# Changing a minibinder against a Nocardia YbaB/EbfC protein

The target is a YbaB/EbfC family nucleoid-associated protein from Nocardia. Its site consists of a strand, the loops on either side and a largely nonpolar helical surface.

Target sequence: MKTMGVSRVAISNPDELNDLVNKTFDQIKAFEDRAHSALLHASTQSFTGTSRDKQVTATVSGDGRMVLGVRLERGFGDLSRPAWALADDIDIACAGIVEAIRDARRQAVSNSIQQLAREFPEAFELLKDLEQ

Starting minibinder, 78 residues: SSPDISITIDIDENGKAKVKISVGGKEFSVEEDSLLDAMRKALEELRKAFGDDGSPEKLELIFSLALKAAVALLEDEE

Predicted starting complex, target first:
Amino acid sequence: MKTMGVSRVAISNPDELNDLVNKTFDQIKAFEDRAHSALLHASTQSFTGTSRDKQVTATVSGDGRMVLGVRLERGFGDLSRPAWALADDIDIACAGIVEAIRDARRQAVSNSIQQLAREFPEAFELLKDLEQ
Amino acid sequence: SSPDISITIDIDENGKAKVKISVGGKEFSVEEDSLLDAMRKALEELRKAFGDDGSPEKLELIFSLALKAAVALLEDEE
Repeated sequence: MKTMGVSRVAISNPDELNDLVNKTFDQIKAFEDRAHSALLHASTQSFTGTSRDKQVTATVSGDGRMVLGVRLERGFGDLSRPAWALADDIDIACAGIVEAIRDARRQAVSNSIQQLAREFPEAFELLKDLEQ
Repeated sequence: SSPDISITIDIDENGKAKVKISVGGKEFSVEEDSLLDAMRKALEELRKAFGDDGSPEKLELIFSLALKAAVALLEDEE
């Protein structure tokens, strides 16, 4: 009948899980000092983007350079189903994170363009002509 | 399918981080002075909350998503 723990080689191996966690924490540590300095000069404005399936939202700084938050608040996954179904849901969620960040950054750019159009209407008219 | 997992990671302008995770009806929230400290504590809480269910493959998958979300907060879009 059903064989426990057979779905993937070494997936329940504690050494592999520890290696994954340690490698990622080293990556986080390497970026932490750089991110800390940038966050000390934090923008007074932020923009929130959403993935196409609305699963993920992300918030970026006013210049769009720093990601300030990632949220999967609506939830995902069904723990009663096999692990391959969760893996599919996670792949979709990972793509959603990228989509949400890009959407938030696009809003930051759009805000800058709208400000330019209000301050320099002639430049805005030129941009409209180039776009057709 | 009804959603069993939710994750929220936020960093304020001082670098203080808040991580909130809900798995199978259990919810925990961690707030620390850095993302690294918040993630360490959140993953410890996740292991405690989920590790007794006898599904280490699913625990690894949830860990990987939480870590990918945290890394996204540290990197440019590229």

The binder's first strand pairs with the backbone of target Leu68, Val70, Leu72 and Phe76, while its second helix lies against target residues including Leu86 and Ile90. All structures and outcomes here are computed predictions, not experimental measurements. Each round modifies the template, meaning the best design so far, and is compared with it.

## Round 1: I9F + F50M + K58Q + E60M

The variant ranks far worse. In the template, binder Lys58 hydrogen-bonds to the backbone of target Leu79 and Arg81, which a shorter glutamine may struggle to reach. The variant cannot be placed reliably on the target, however, so any of the changes could be responsible.

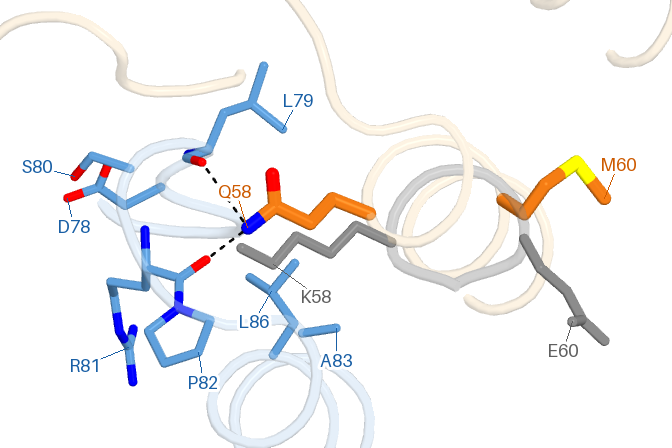
K58Q + E60M near target Leu79, Arg81 and Leu86, with old side chains gray, new ones orange and target residues blue. These views use one predicted model apiece and draw its polar contacts as dashes; the discussion ignores those that don't recur across predictions.

## Round 2: L36K + F50L + L61K + A72E

Predicted binding is much weaker, and no dependable complex emerges. Binder Leu61 originally rests against target Ala83, Leu86 and Ala87, while binder Ala72 grazes target Val67, Ile97 and Ile101. Putting charges into these nonpolar surroundings is probably costly.

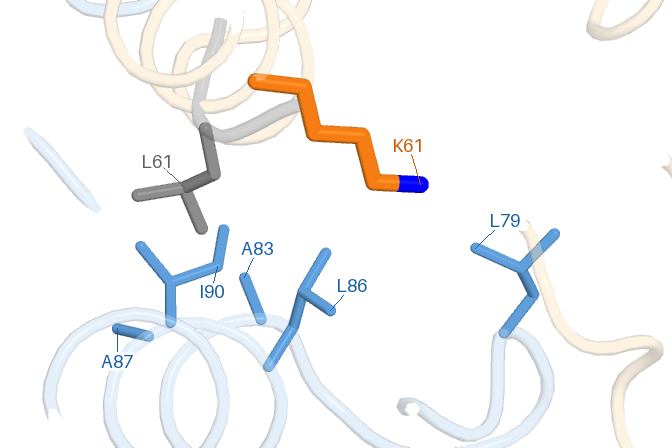
L61K, overlaid on the template's pose, beside target Ala83, Leu86 and Ala87.

## Round 3: P3D + I5L + E13K + R40D

This set is far inferior by the score. Binder Pro3 and Ile5 both contact target Phe76 in the template; the other two positions have no steady partner. Leucine favors strands less than isoleucine and might loosen the pairing, but the new arrangement is uncertain.

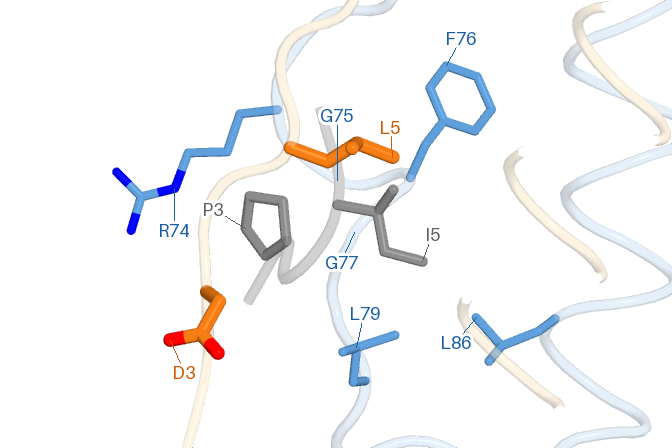
I5L + P3D near target Gly75, Phe76 and Leu79.

## Round 4: D4S + D10Y + E60R + E77D

The design ranks much worse, with its position unresolved. Tyrosine cannot keep the salt bridge from binder Asp10 to target Arg71. Replacing binder Asp4, which hydrogen-bonds to the backbone of target Gly77 and Leu79, may add to the loss.

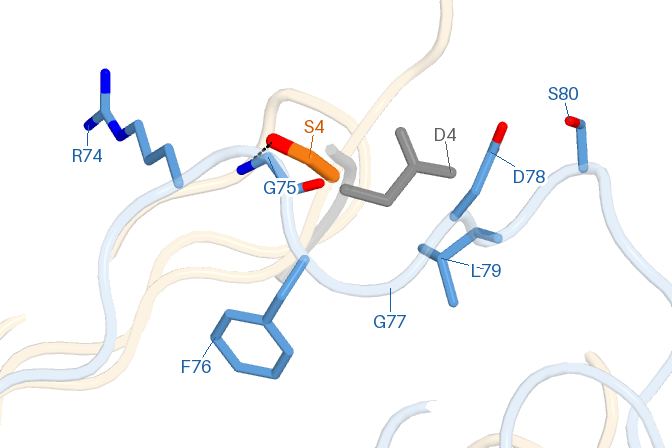
D4S beside target Gly77, Asp78 and Leu79.

## Round 5: V23N + E57K + L73F + E77D

Predicted binding weakens sharply. The template's Leu73 fits against target Val67, Gly69 and Val70, and its Glu77 against target Arg105. Phenylalanine may be too bulky and aspartate too short, though there is no trustworthy structure to check.

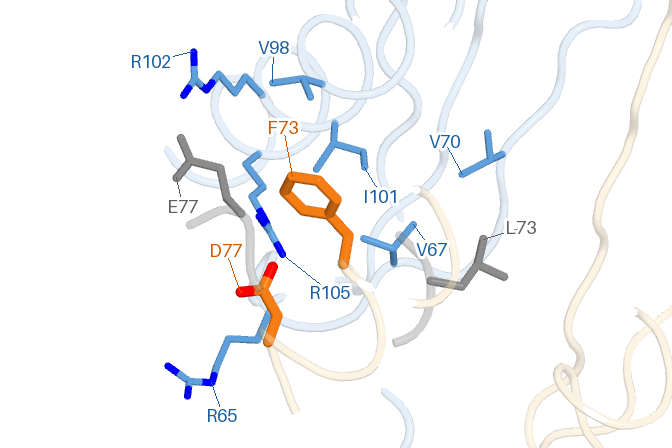
L73F + E77D, superimposed on the template's pose, near target Val67, Val70 and Arg105.

## Round 6: P3D + D4Q + R47W + E77G

By the score, the result is greatly inferior, and its contacts cannot be assigned. Binder Pro3 and Asp4 normally meet the target loop around Phe76 and Gly77. Aspartate at binder position 3 might be repelled by target Asp78, while glycine could fray the binder's second helix.

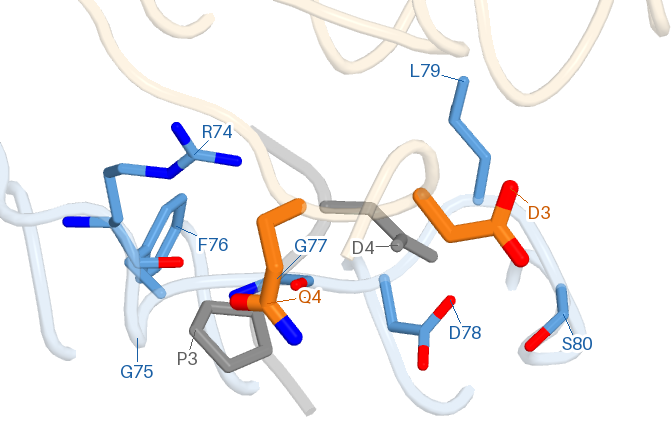
D4Q + P3D along the target loop from Arg74 to Ser80.

## Round 7: P3H + I7M + R40A + E77N

This variant ranks better and becomes the template. Binder His3 keeps proline's contact with target Gly75, gives up target Phe76 and adds a hydrogen bond to the backbone of target Arg74. Binder Met7 preserves the strand pairing with target Leu72 and now packs against that residue too.

Binder Asn77 leaves target Arg105 to touch target Met66 and hydrogen-bond to the backbone of target Val67. Binder Ala40, like the arginine before it, has no steady contact. The added hydrogen bonds and packing plausibly help, but no single change is isolated.

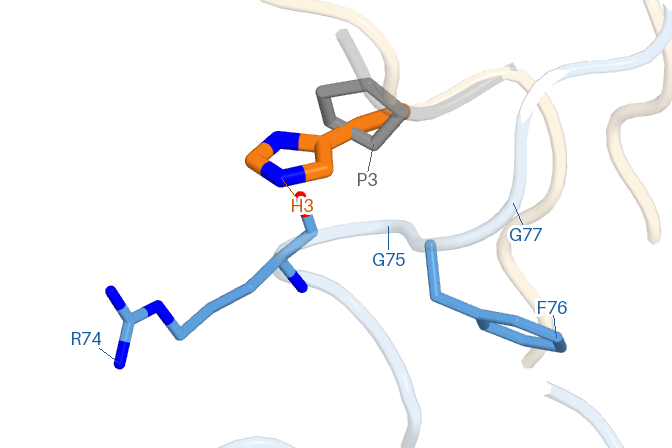
P3H beside target Arg74, Gly75 and Phe76.

## Round 8: S2T + S6Q + F50Y + L61I

The ranking is about the same, so the template stays. Binder Ile61 retains target Leu86 and Ala87 but loses Ala83. Binder Thr2 and Gln6 only brush the target, and Tyr50 has no steady contact. Gains elsewhere may compensate, including a salt bridge from binder Lys68 to target Asp91.

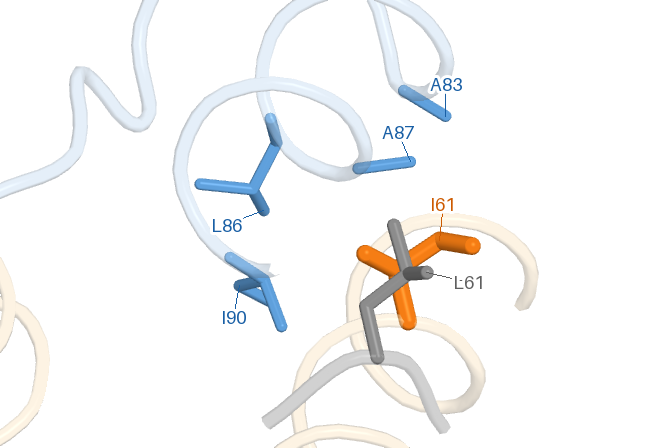
L61I near target Ala83, Leu86 and Ala87.

## Round 9: D4S + E57M + L61M + N77I

Predicted binding is far weaker. Binder Ser4 merely skims target Gly77, losing aspartate's hydrogen bonds to the loop. Binder Ile77 touches target Val67, but its side chain cannot hydrogen-bond. Binder Met57 and Met61 lose target Ala83 and Ala87, respectively. Weakened anchoring at both ends of the binder is a likely explanation.

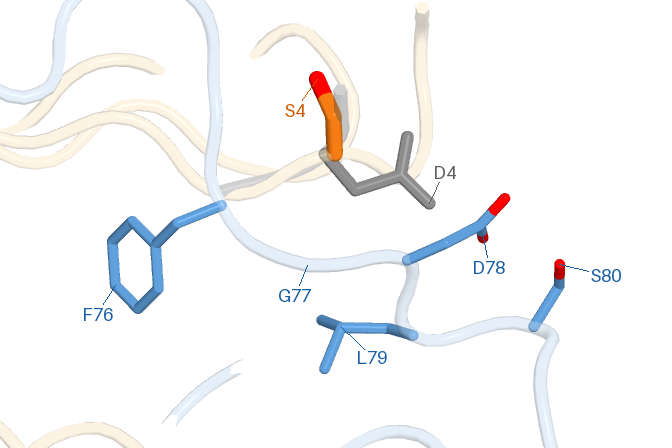
D4S near target Phe76, Gly77 and Leu79.

## Round 10: D4L + D10L + L61D + L73V

The combination ranks far worse. Binder Leu4 lies against target Gly75 and Asp78 without the former hydrogen bonds, and binder Leu10 forfeits the salt bridge to target Arg71. On the binder's helix, Asp61 keeps only target Leu86, and Val73 only target Val67. Both polar and nonpolar losses probably contribute.

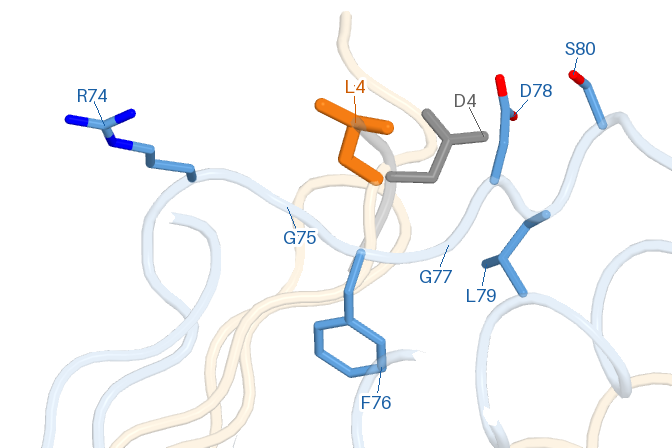
D4L beside target Gly75, Asp78 and Leu79.

## Round 11: H3F + S6G + I11N + E57V

The score marks this design as much inferior, and no reliable binding mode appears. Phenylalanine lacks the ring nitrogens that let binder His3 hydrogen-bond to target Arg74. Glycine and asparagine may also destabilize the binder's pairing strand.

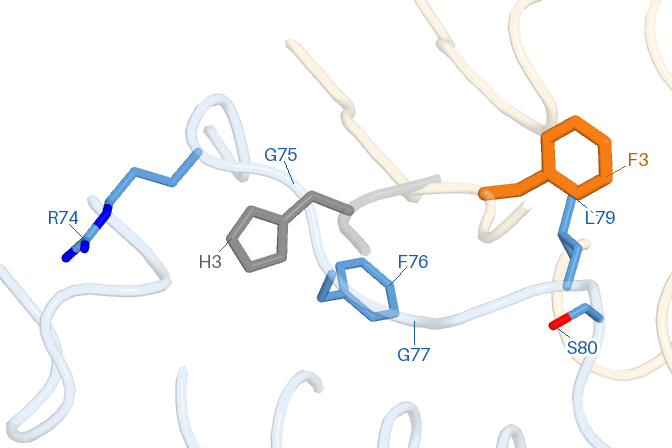
H3F, laid onto the template's pose, near target Arg74 and Gly75.

## Round 12: D4P + S6E + I11L + L73I

Predicted binding is weaker. Binder Pro4, which has no backbone NH, touches target Gly75 but loses aspartate's hydrogen bonds. Binder Glu6 only grazes target Glu73, perhaps through charge repulsion. These seem likelier causes than binder Leu11, which stays paired with target Leu68 and adds packing, or binder Ile73, which keeps leucine's contacts.

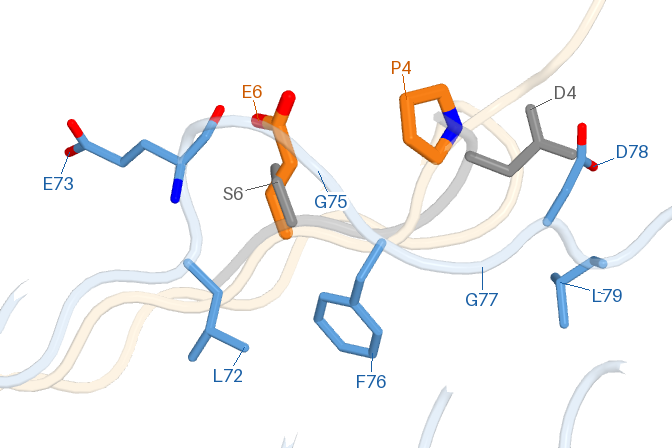
D4P + S6E near target Glu73, Gly75 and Gly77.

## Round 13: I5V + S6L + E57D + L65T

This set ranks much worse and yields no convincing placement. In the template, binder Ile5 and Leu65 both press on target Phe76, with Leu65 also reaching target Ile90 and Ala93. Smaller valine and polar threonine may underfill this hydrophobic cluster.

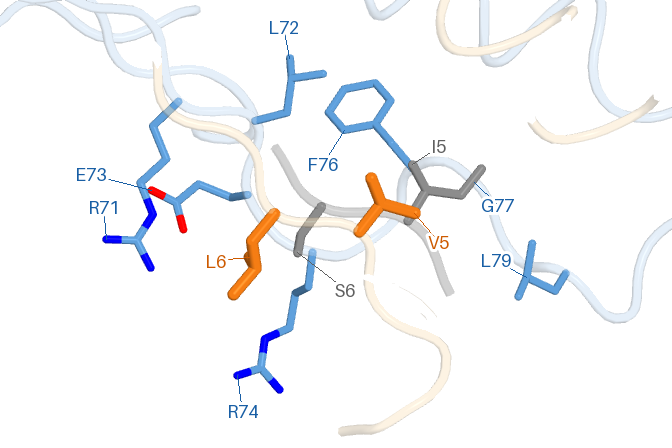
I5V + S6L beside target Glu73 and Phe76.

## Round 14: S6M + A69Y + D76H + N77F

Much weaker binding is predicted, with the geometry left uncertain. The changes remove the binder's Asp76, which forms a salt bridge with target Arg105, and its Asn77, which hydrogen-bonds to target Val67. Tyrosine in place of binder Ala69 may also crowd target Val70 and Ile97.

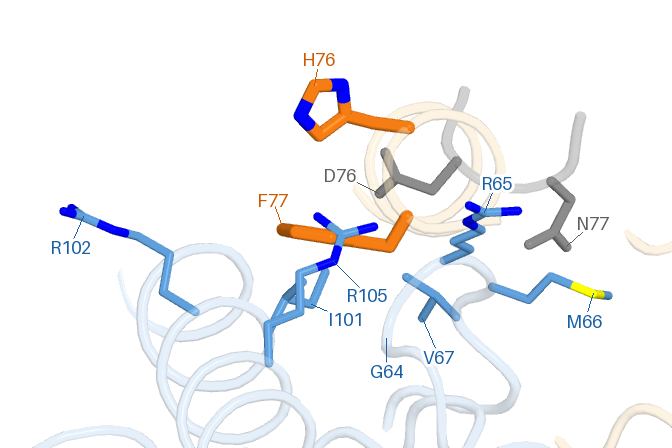
N77F + D76H, overlaid on the template's pose, near target Met66, Val67 and Arg105.

## Round 15: S6K + S64V + L73I + D76A

The variant is superior by the score, and all four changes carry forward. Binder Lys6 contacts target Gly75 instead of Glu73, although its charge may suit that nearby acid. Binder Ile73 retains target Val67 and Val70, and binder Asn77 gains packing on target Val67.

Binder Ala76 trades the salt bridge with target Arg105 for a hydrogen bond through its own backbone. Binder Val64 loses serine's faint contact with target Ile90. These contacts do not clearly explain the gain.

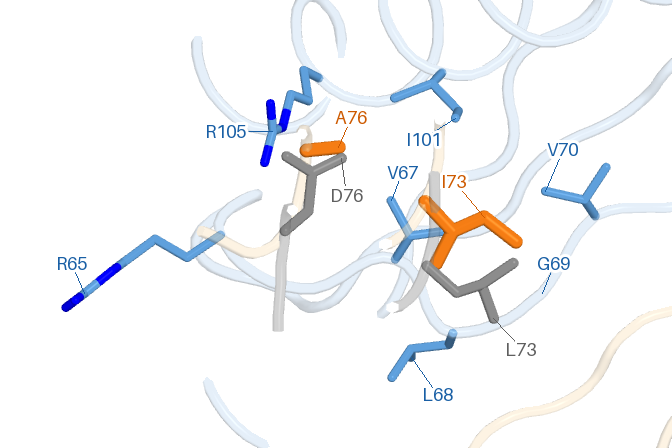
D76A + L73I near target Val67, Val70 and Arg105.

## Round 16: I9R + K58R + L65F + A76S

The design ranks far worse than the new template and cannot be positioned with confidence. Arginine brings charge to where binder Ile9 pairs with target Val70. Larger side chains at binder positions 58 and 65 may fit poorly against target Pro82 and Phe76, respectively.

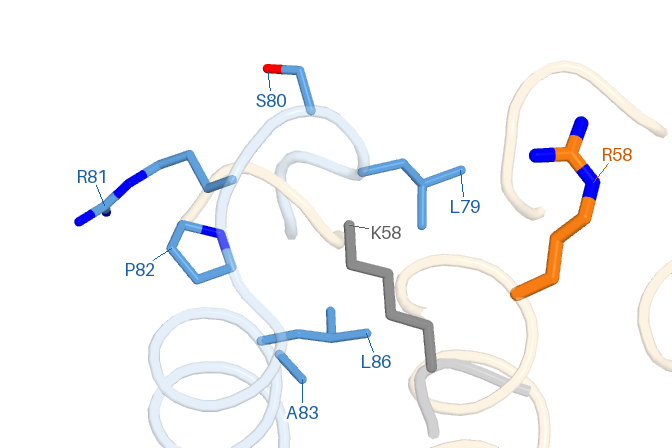
K58R, superimposed on the template's pose, beside target Leu79, Arg81 and Pro82.

## The resulting design: P3H + S6K + I7M + R40A + S64V + L73I + D76A + E77N

The best design comes from round 15 and includes the changes of round 7. It ranks far better than the start, and its interface is predicted with confidence.

Final sequence: SSHDIKMTIDIDENGKAKVKISVGGKEFSVEEDSLLDAMAKALEELRKAFGDDGSPEKLELIFVLALKAAVAILEANE

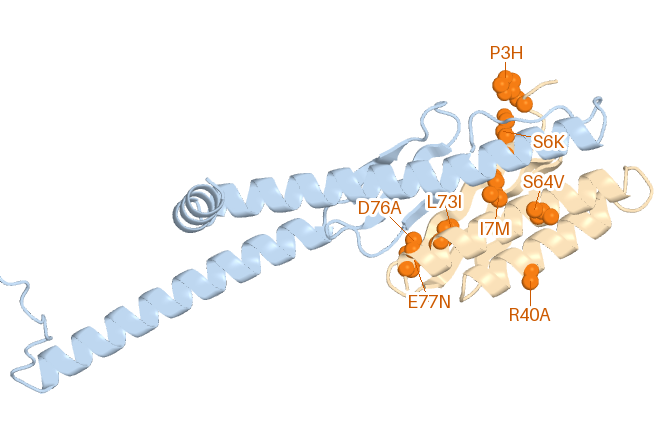
The whole final complex, with the target pale blue, the binder pale orange and side chains that differ from the start as orange spheres.

## What the target wants from a binder

Since changes always come in groups, preferences at single positions are inferences. The predictions favor a binder strand whose Ile5, Met7, Ile9 and Ile11 pair with target Phe76, Leu72, Val70 and Leu68, with an acid at binder position 10 for target Arg71.

They also favor polar residues that hydrogen-bond to the backbone of the target's loops: binder His3, Asp4, Lys58 and Asn77. Every variant replacing binder Asp4 ranks worse, even though it sits near the like charge of target Asp78.

Along the binder's second helix, medium aliphatic side chains suit the target's nonpolar surface: leucine or isoleucine at 61 and 73, and leucine at 65. The salt bridge at binder position 76 appears dispensable. The predictions argue against charge at binder positions 9, 61 or 72, aromatic bulk at 65, 69 or 73, and changes that sacrifice the hydrogen bonds at 4 and 77.